Improving an antibody Fv against a MarR-type protein from Haladaptatus

The target was a helix-turn-helix MarR-type domain-containing protein from Haladaptatus, and the sequence used may be a single domain of it. The site was a largely helical surface bordered by loops.

Target sequence: MLPRNSNRTVSLTDVDKEILEILRSGRATQSYIVDETGRSRQYVHNRLGILTAAGYLENIHTKTALYELVGDPLANEENGG

Starting Fv: VH: QVQLQQSGPGLVKPSGTLSLTCAVSGASVSDAYWWSWVRQSPGRGLEWIGGINDEGETHYSPSLKSRVTMSVDQPKNQFSLHLTSVTAADTAVYYCARFDVGSTYWGQGTLVTVSS VL: DIQLTQSPSSLSVSVGDRVTITCRASQAIDDQLAWYQQKPGKAPKLLLYAASFLASGVPSRFSGSGSGTDFTLTISSLQPEDFATYYCQHLDDISFFGGGTKVEIK

Predicted starting complex, target first:
């Protein structure tokens, strides 16, 4: 579980943002994310590892490399006000 | 705790085949990783040879791909390198490796000499 | 194919010096660059990945920067154990290494 208002800053690449967008729609495997982003498997693997280390993602089934968004660093909470 | 242990002959005759095996402990070759080979010689430095994944998909260095094959032996938890038609230029220290995010695991290295 | 050009090829330096090593890619590779340290008779050791992130257990005197084509490795204050050869690596589906930079005692 991510800390609320984490002070961790990870410079998000364009691919990171694409990955986050994919995972907002639900869990996805590394292979699916590779296919959807059109980036290389190794590059996606590296980005998933970084986003997981930052606490934004969780690999919930290591055998299939199934990822879930657990803390969206780009989530915009609407000011209700 | 992932450990890579290399085996194979250190002397190969010209025009022969270089064959090396990497035994994996602390992890499974069936896990979704790329299992790689790298070599190092004084004249060329570090050179990536290629990699093989858990599904048998391979990527090879463009300069070596015509002579390289790789395989995985899941029951033995091993992966292997075969390099055909070797010459003195293939004399090098050969490493197996797994490239993870934030970590790289290396075998102990095997000096392979190509000599009559 | 991507060529990685490291410079310089060697350095003569003293303990405490600030060391800067560069790696230039022949085409843009985003941040997909790693740095390794290698001592004689040993396998390379990962120092940095994704251009700027420290690998586990690597001292904070090591830092990396760059994206696109130009990358640097910096050692802020060289220690006796840092005399070694340093390599950059681009790892995608196919991988390439730089030619290395030997850091030697003056």
């Amino acid at each position: 579980m991510l800390p609320r208002n984490s002070n961790r800053t990870v410079s998000l690449t364009d691919v990171d943002k694409e990955i986050l967008e994919i995972l907002r729609s639900g869990r996805a495997t590394q292979s699916y994310i590779v296919d959807e982003t059109g980036r290389s498997r190794q590059y996606v693997h590296n980005r998933l590892g970084i986003l997981t280390a930052a606490g934004y993602l969780e690999n919930i089934h290591t055998k299939t490399a199934l990822y879930e968004l657990v803390g969206d660093p780009l989530a915009n909470e609407e000011n209700g006000g | 705790q992932v450990q890579l242990q290399q085996s194979g002959p250190g002397l190969v005759k010209p025009s022969g085949t270089l064959s090396l095996t990497c035994a994996v402990s602390g992890a499974s070759v069936s896990d979704a990783y790329w299992w790689s080979w790298v070599r190092q010689s004084p004249g060329r430095g570090l050179e990536w040879i290629g990699g093989i994944n858990d599904e048998g998909e391979t990527h090879y260095s463009p300069s070596l791909k015509s002579r390289v094959t790789m395989s995985v032996d899941q029951p033995k938890n091993q992966f292997s390198l075969h390099l055909t038609s070797v010459t003195a230029a293939d004399t090098a220290v050969y490493y197996c490796a797994r490239f993870d995010v934030g970590s790289t695991y290396w075998g102990q290295g095997t000096l392979v000499t190509v000599s009559s | 194919d991507i060529q990685l050009t490291q410079s310089p090829s060697s350095l003569s330096v003293s303990v405490g010096d600030r060391v800067t090593i560069t790696c230039r890619a022949s085409q843009a590779i985003d941040d997909q660059l790693a740095w390794y340290q290698q001592k004689p008779g040993k396998a390379p050791k990962l120092l940095l990945y994704a251009a700027s992130f420290l690998a586990s257990g690597v001292p904070s005197r090591f830092s990396g920067s760059g994206s696109g084509t130009d990358f640097t490795l910096t050692i802020s204050s060289l220690q006796p154990e840092d005399f070694a050869t340093y390599y950059c690596q681009h790892l995608d589906d196919i991988s390439f290494f730089g030619g290395g930079t030997k850091v030697e005692i003056k």

Every structure and binding effect described here was predicted by computation, not measured. Antibody residues carry HC (heavy chain) or LC (light chain) and are numbered sequentially along each chain, and unprefixed residues belong to the target. Each mutant was made from, and compared with, the best design so far, called the parent.

At the start, HC W34, Y33 and V101 lay along the target helix from R41 to G49. The light chain formed salt bridges with R39 and R47, hydrogen-bonded to S40, and packed against Q42, Y43 and I50.

1. The first mutant combined HC F99W/V101I with LC D31E. HC F99 had grazed Q42, HC V101 had packed on H45, N46 and G49, and LC D31 had formed a salt bridge with R47. Predicted binding held steady, so the parent stayed. HC W99 reached N46 and HC I101 covered G49 and I50, but LC E31 lost the salt bridge, and LC Y49 and F53 left I50. Gains and losses may have cancelled.

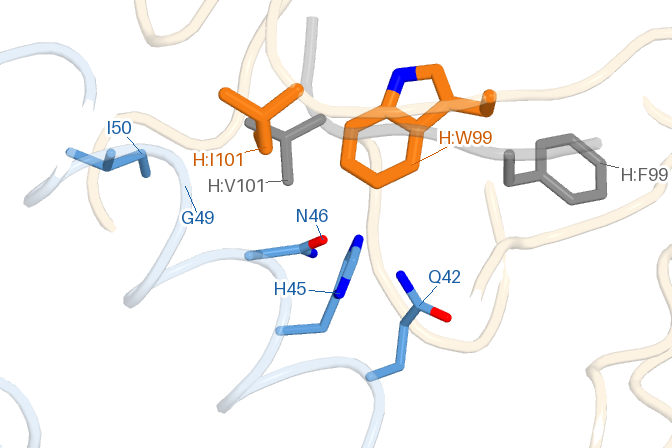
HC V101I/F99W beside Q42, H45, N46, G49 and I50, with old side chains gray, new ones orange and target residues blue. The close-ups each come from a single predicted structure, whose polar contacts are dashed; the text counts only contacts that most of the models share.

2. HC A32P/E55Y was tried next. HC A32 in CDR-H1 had only brushed K63, and HC E55 in CDR-H2 had no stable contact. Binding rose in the model, and this mutant became the parent. HC P32 packed on A65, while HC Y55 hydrogen-bonded to S31 and lay against R41. Proline can stiffen a loop, and an aromatic ring suits arginine's flat guanidinium group, so either edit could have helped.

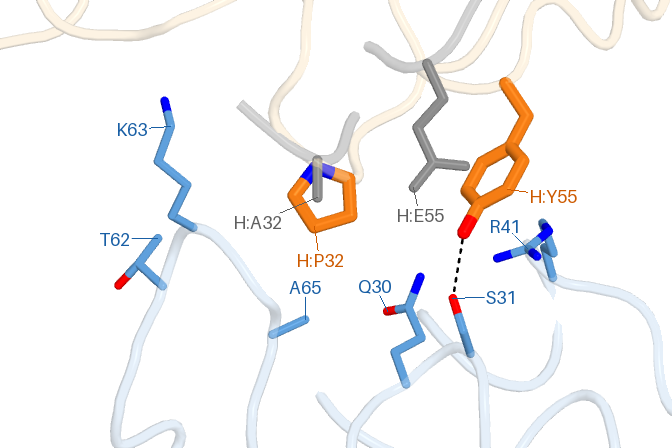
HC A32P/E55Y with S31, R41, K63 and A65.

3. Here HC Y33R and LC S52R were examined together. HC Y33 had packed on H45, and LC S52 had made a backbone hydrogen bond with R8. Predicted binding was diminished, and the edits were dropped. The mutant could not be placed reliably on the target. Extra positive charge plausibly suited an arginine-rich surface poorly.

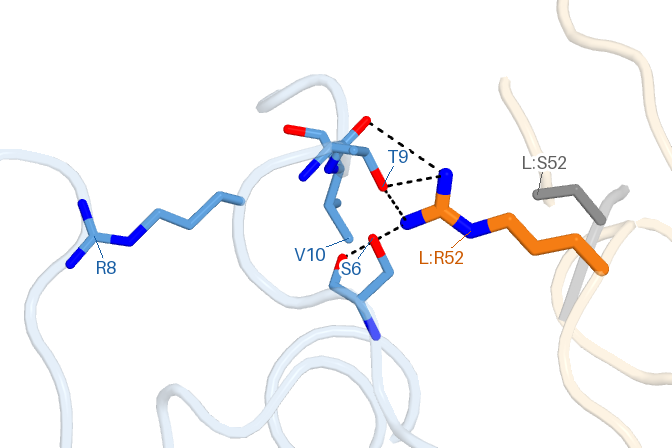
LC S52R near S6, R8, T9 and V10.

4. This mutant carried HC N53H/Y55F and LC F53R. HC N53 had skimmed R41, HC Y55 had engaged S31 and R41, and LC F53 had covered N5, R8, V10, A53 and A54. The edits decreased predicted affinity and were not kept. HC H53 packed on R41, but HC F55, lacking the hydroxyl, made no lasting contact. LC R53 packed only on I50. Losing the S31 hydrogen bond or the ring's cover of a partly nonpolar patch could explain the decline.

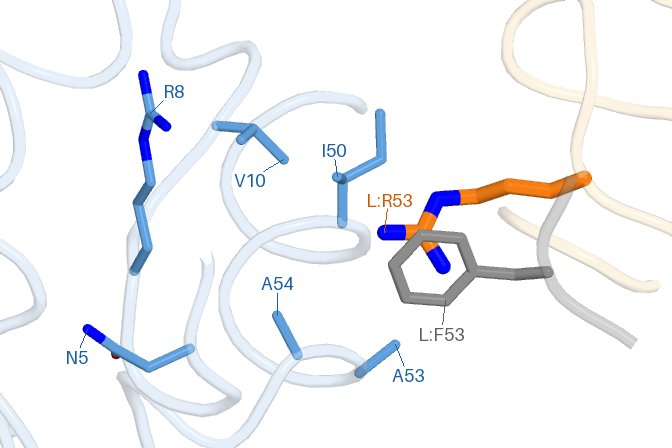
LC F53R among N5, R8, V10, I50, A53 and A54.

5. LC D30I/Q32E/Y49N altered a hydrogen bond from LC D30 to Y43, the packing of LC Q32 on Y43, and that of framework residue LC Y49 on A53. The mutant was predicted to associate far less readily than the parent and was discarded. No trustworthy pose emerged, so the cause was uncertain, though disturbing two partners of Y43 at once may have been costly.

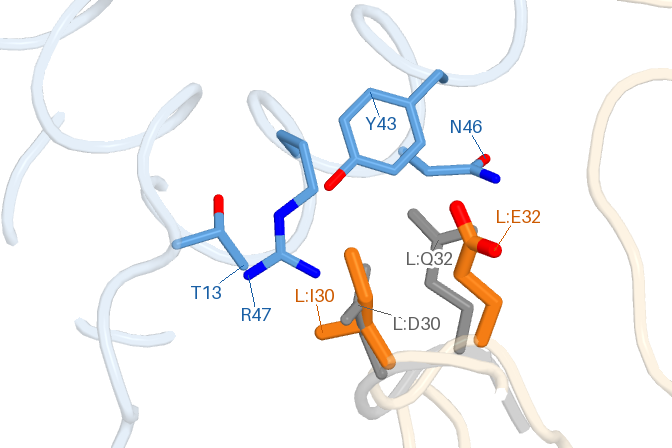
LC Q32E/D30I laid onto the parent's pose, with T13, Y43, N46 and R47.

6. HC Y55E was combined with LC F53Q/D92Q. HC Y55 had contacted S31 and R41, LC F53 had spanned the patch around V10 and A53, and LC D92 had lightly touched S40, Q42, Y43 and N46. With these edits, modelled binding was greatly weakened, and the parent remained. The pose was again unresolved. As in mutant 4, HC Y55 and LC F53 had both been replaced, suggesting that at least one mattered.

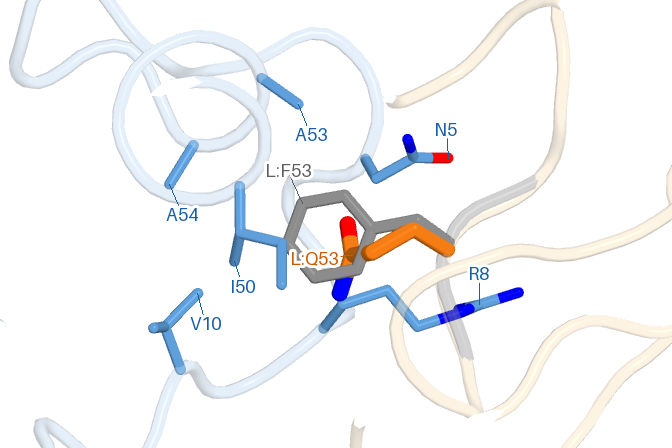
LC F53Q laid onto the parent's pose, with N5, R8, V10, I50, A53 and A54.

7. Next came HC W34F/N53D with LC D30E. HC W34 had packed on and hydrogen-bonded to Q42, HC N53 had grazed R41, and LC D30 had hydrogen-bonded to Y43. Predicted binding improved greatly, making this the new parent. The pose shifted: HC F34 packed on R41, Q42 and H45, HC D53 lay against R41, and LC E30 formed a salt bridge with R39. The unedited HC D54 also engaged Q30 and R41. The smaller ring may have seated better while the acids complemented the arginines, but no edit was tested alone.

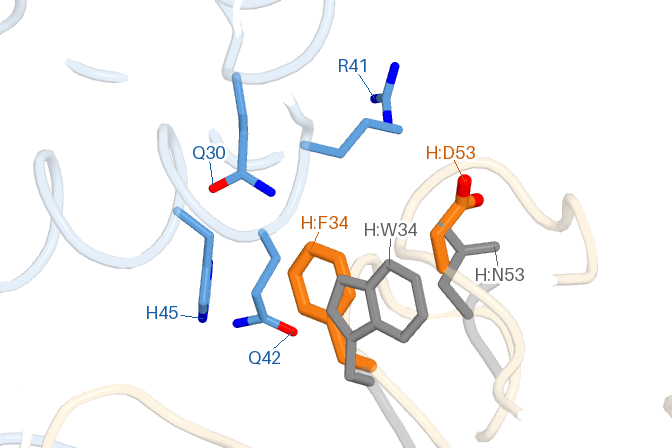
HC W34F/N53D with Q30, R41, Q42 and H45.

8. HC Y33Q/D54P was tried. HC Y33 now barely reached T62, whereas HC D54 had a salt bridge with R41 and a hydrogen bond to Q30. Binding dropped sharply in the model, and the mutant was set aside. In a shifted pose, HC P54 packed on H45 and HC Q33 grazed it. HC D53 took over the R41 salt bridge, but HC F34 left R41 and H45, and HC D31 lost its salt bridge with K63. Proline may have both removed a useful charge and distorted CDR-H2.

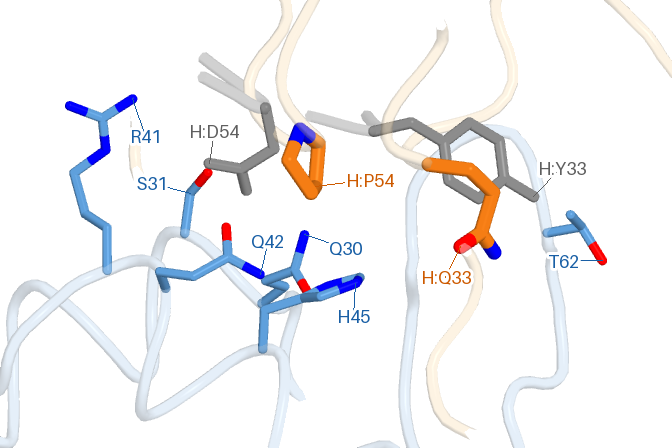
HC D54P/Y33Q with Q30, R41, H45 and T62.

9. Here LC L91Y was examined alone, at a CDR-L3 leucine that had packed on Q42. Predicted binding was diminished, so leucine stayed. The tyrosine touched both Q42 and N46, yet the salt bridge from HC D31 to K63 disappeared. The larger ring may have nudged the Fv out of its preferred fit.

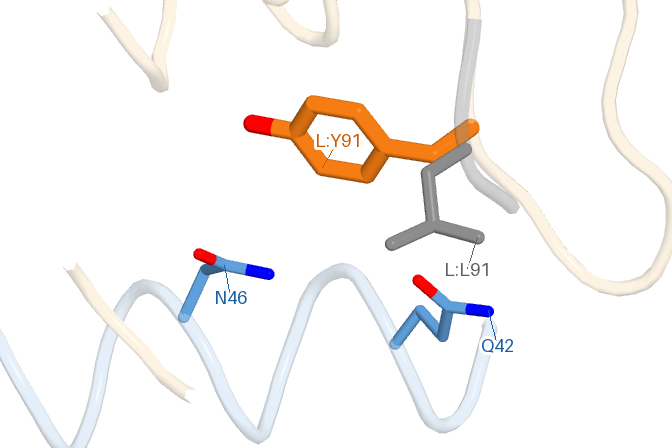
LC L91Y beside Q42 and N46.

10. HC Y33G/F99G removed two rings that had only brushed T62 and H45, respectively. The change decreased computed affinity and was rejected. HC G33 grazed H45 and HC G99 made no stable contact, while HC D31 lost K63 and HC D54 stopped packing on R41. The rings may have supported the loops, which glycine would make more flexible.

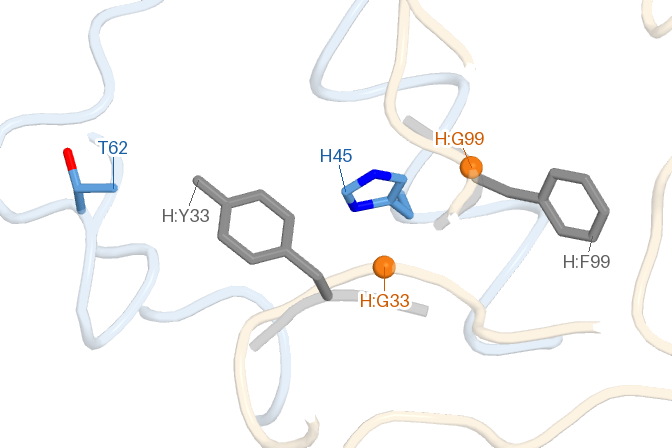
HC Y33G/F99G near H45 and T62.

11. HC Y105F accompanied LC L91Y/D92Q. HC Y105 had no lasting target contact, LC L91 had packed on Q42, and LC D92 had hydrogen-bonded to S40. This mutant was expected to associate less readily, and the parent was retained. HC F105 remained out of contact, LC Y91 packed on N46 with a backbone hydrogen bond, and LC Q92 moved onto Y43. New hydrogen bonds formed elsewhere, but the R39 salt bridge was lost. As in mutant 9, tyrosine may have been too bulky at LC 91.

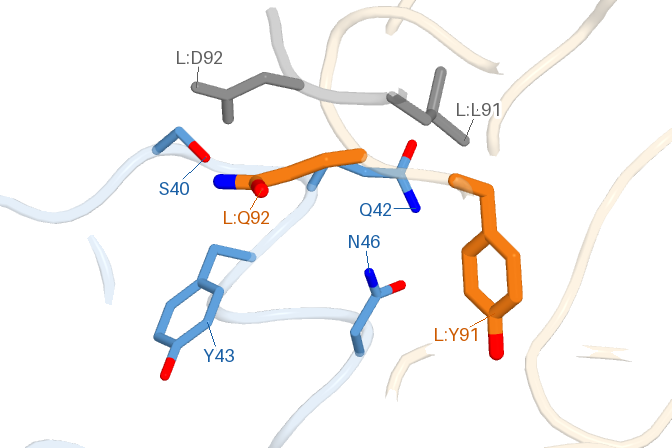
LC D92Q/L91Y with S40, Q42, Y43 and N46.

12. HC D53Y/Y55W enlarged two residues that had packed on R41. When these edits were introduced, predicted binding weakened, and they were not carried forward. Both new rings packed on R41, but HC F34 lost R41, Q42 and H45. Crowding probably displaced it, and an acid near the arginine was also gone.

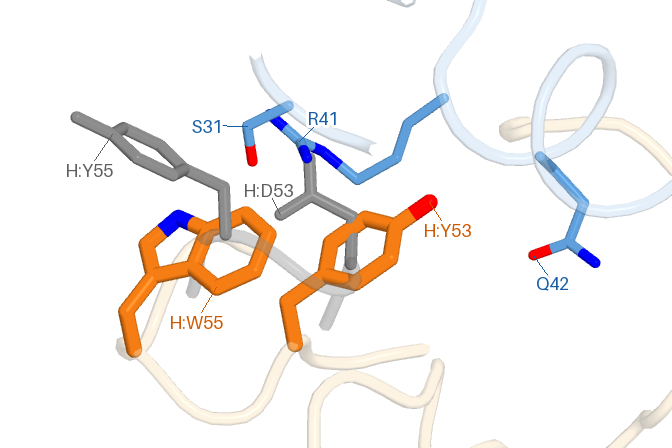
HC D53Y/Y55W with S31, R41 and Q42.

13. HC D54N and LC E30Y/D31L replaced acids that had formed salt bridges with R41, R39 and R47, respectively. Modelled binding deteriorated severely, leaving the parent in place. The pose moved, with HC N54 hydrogen-bonding to R41, LC Y30 packing on T13 and making a backbone hydrogen bond with R47, and LC L31 touching V10. These contacts, and a new salt bridge from HC D53 to R41, apparently could not make up for the lost charges.

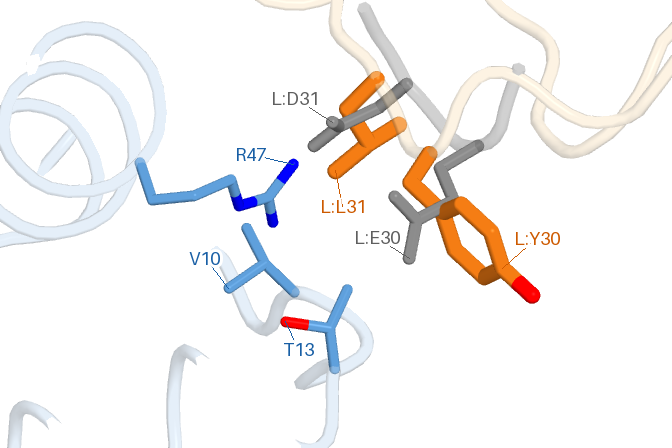
LC E30Y/D31L with V10, T13 and R47, the parent laid onto the new pose.

14. LC Q32L was tried alone, at a CDR-L1 glutamine that had packed on Y43. Binding rose in the model, and the mutant became the parent. Leucine packed on both Y43 and N46. LC E30 gave up R39 and gained a hydrogen bond to Y43, while HC Y33 regained H45 and HC V101 moved from H45 to I50. A nonpolar side chain was probably easier to bury against the Y43 ring than an amide.

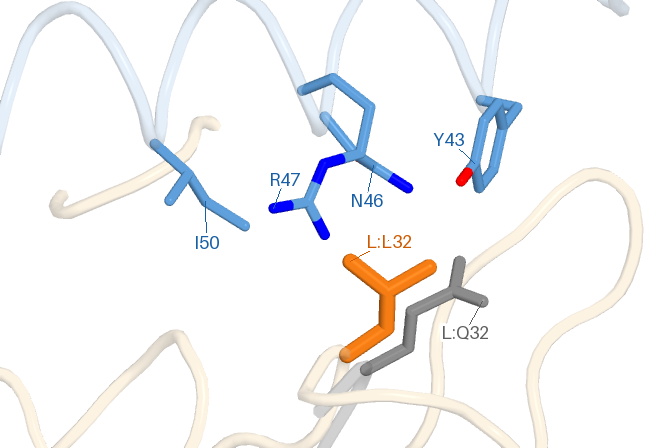
LC Q32L with Y43, N46, R47 and I50, the parent laid onto the new pose.

15. Here LC S56A was examined, at a CDR-L2 serine with no stable target contact. Predicted binding was essentially unaffected, and the parent was kept. Alanine made no stable contact either, consistent with a position outside the interface.

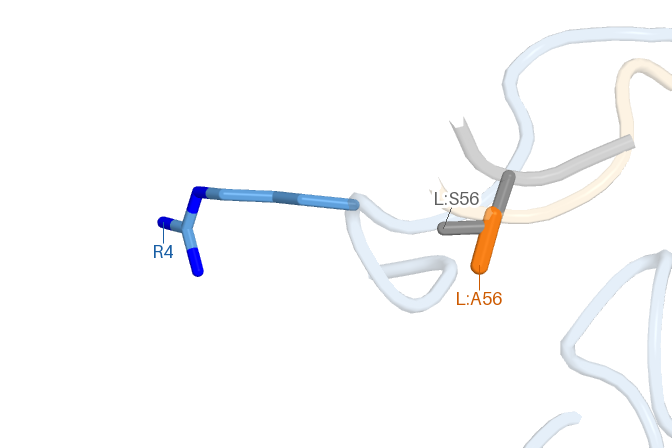
LC S56A with target residue R4.

The best design overall was mutant 14, carrying HC A32P/W34F/N53D/E55Y and LC D30E/Q32L. It was predicted to bind far better than the starting Fv, with a confidently modelled interface.

Final Fv: VH: QVQLQQSGPGLVKPSGTLSLTCAVSGASVSDPYFWSWVRQSPGRGLEWIGGIDDYGETHYSPSLKSRVTMSVDQPKNQFSLHLTSVTAADTAVYYCARFDVGSTYWGQGTLVTVSS VL: DIQLTQSPSSLSVSVGDRVTITCRASQAIEDLLAWYQQKPGKAPKLLLYAASFLASGVPSRFSGSGSGTDFTLTISSLQPEDFATYYCQHLDDISFFGGGTKVEIK

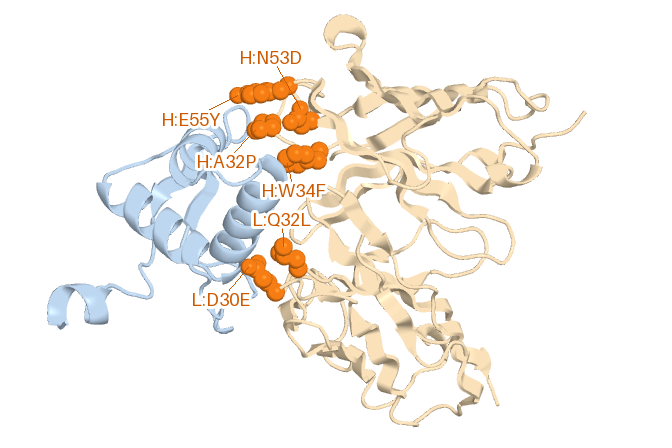
The whole final complex, with the target pale blue, the binder pale orange and side chains that differ from the start as orange spheres.

Against this target, the predictions favored acids facing the basic residues: HC D53 and D54 at R41, LC E30 and D31 at R47, and HC D31 at K63. Between them, they favored moderately sized nonpolar side chains along the helix, with HC F34 on R41, Q42 and H45, LC L91 on Q42, LC L32 on Y43 and N46, and HC V101 on N46, G49 and I50. At the edges, the preferred design had HC Y55 linking S31 and R41, HC P32 on K63 and A65, and LC Y49 and F53 on the patch around A53. LC D92 and D93 supplied hydrogen bonds to the Y43 backbone and S40.

The predictions disfavored mutants that added arginines, stripped away the acids, crowded R41 with larger rings, put tyrosine at LC 91, or placed glycines at HC 33 and 99. Only LC Q32L, L91Y and S56A were tested singly, so the other preferences were inferred from combinations.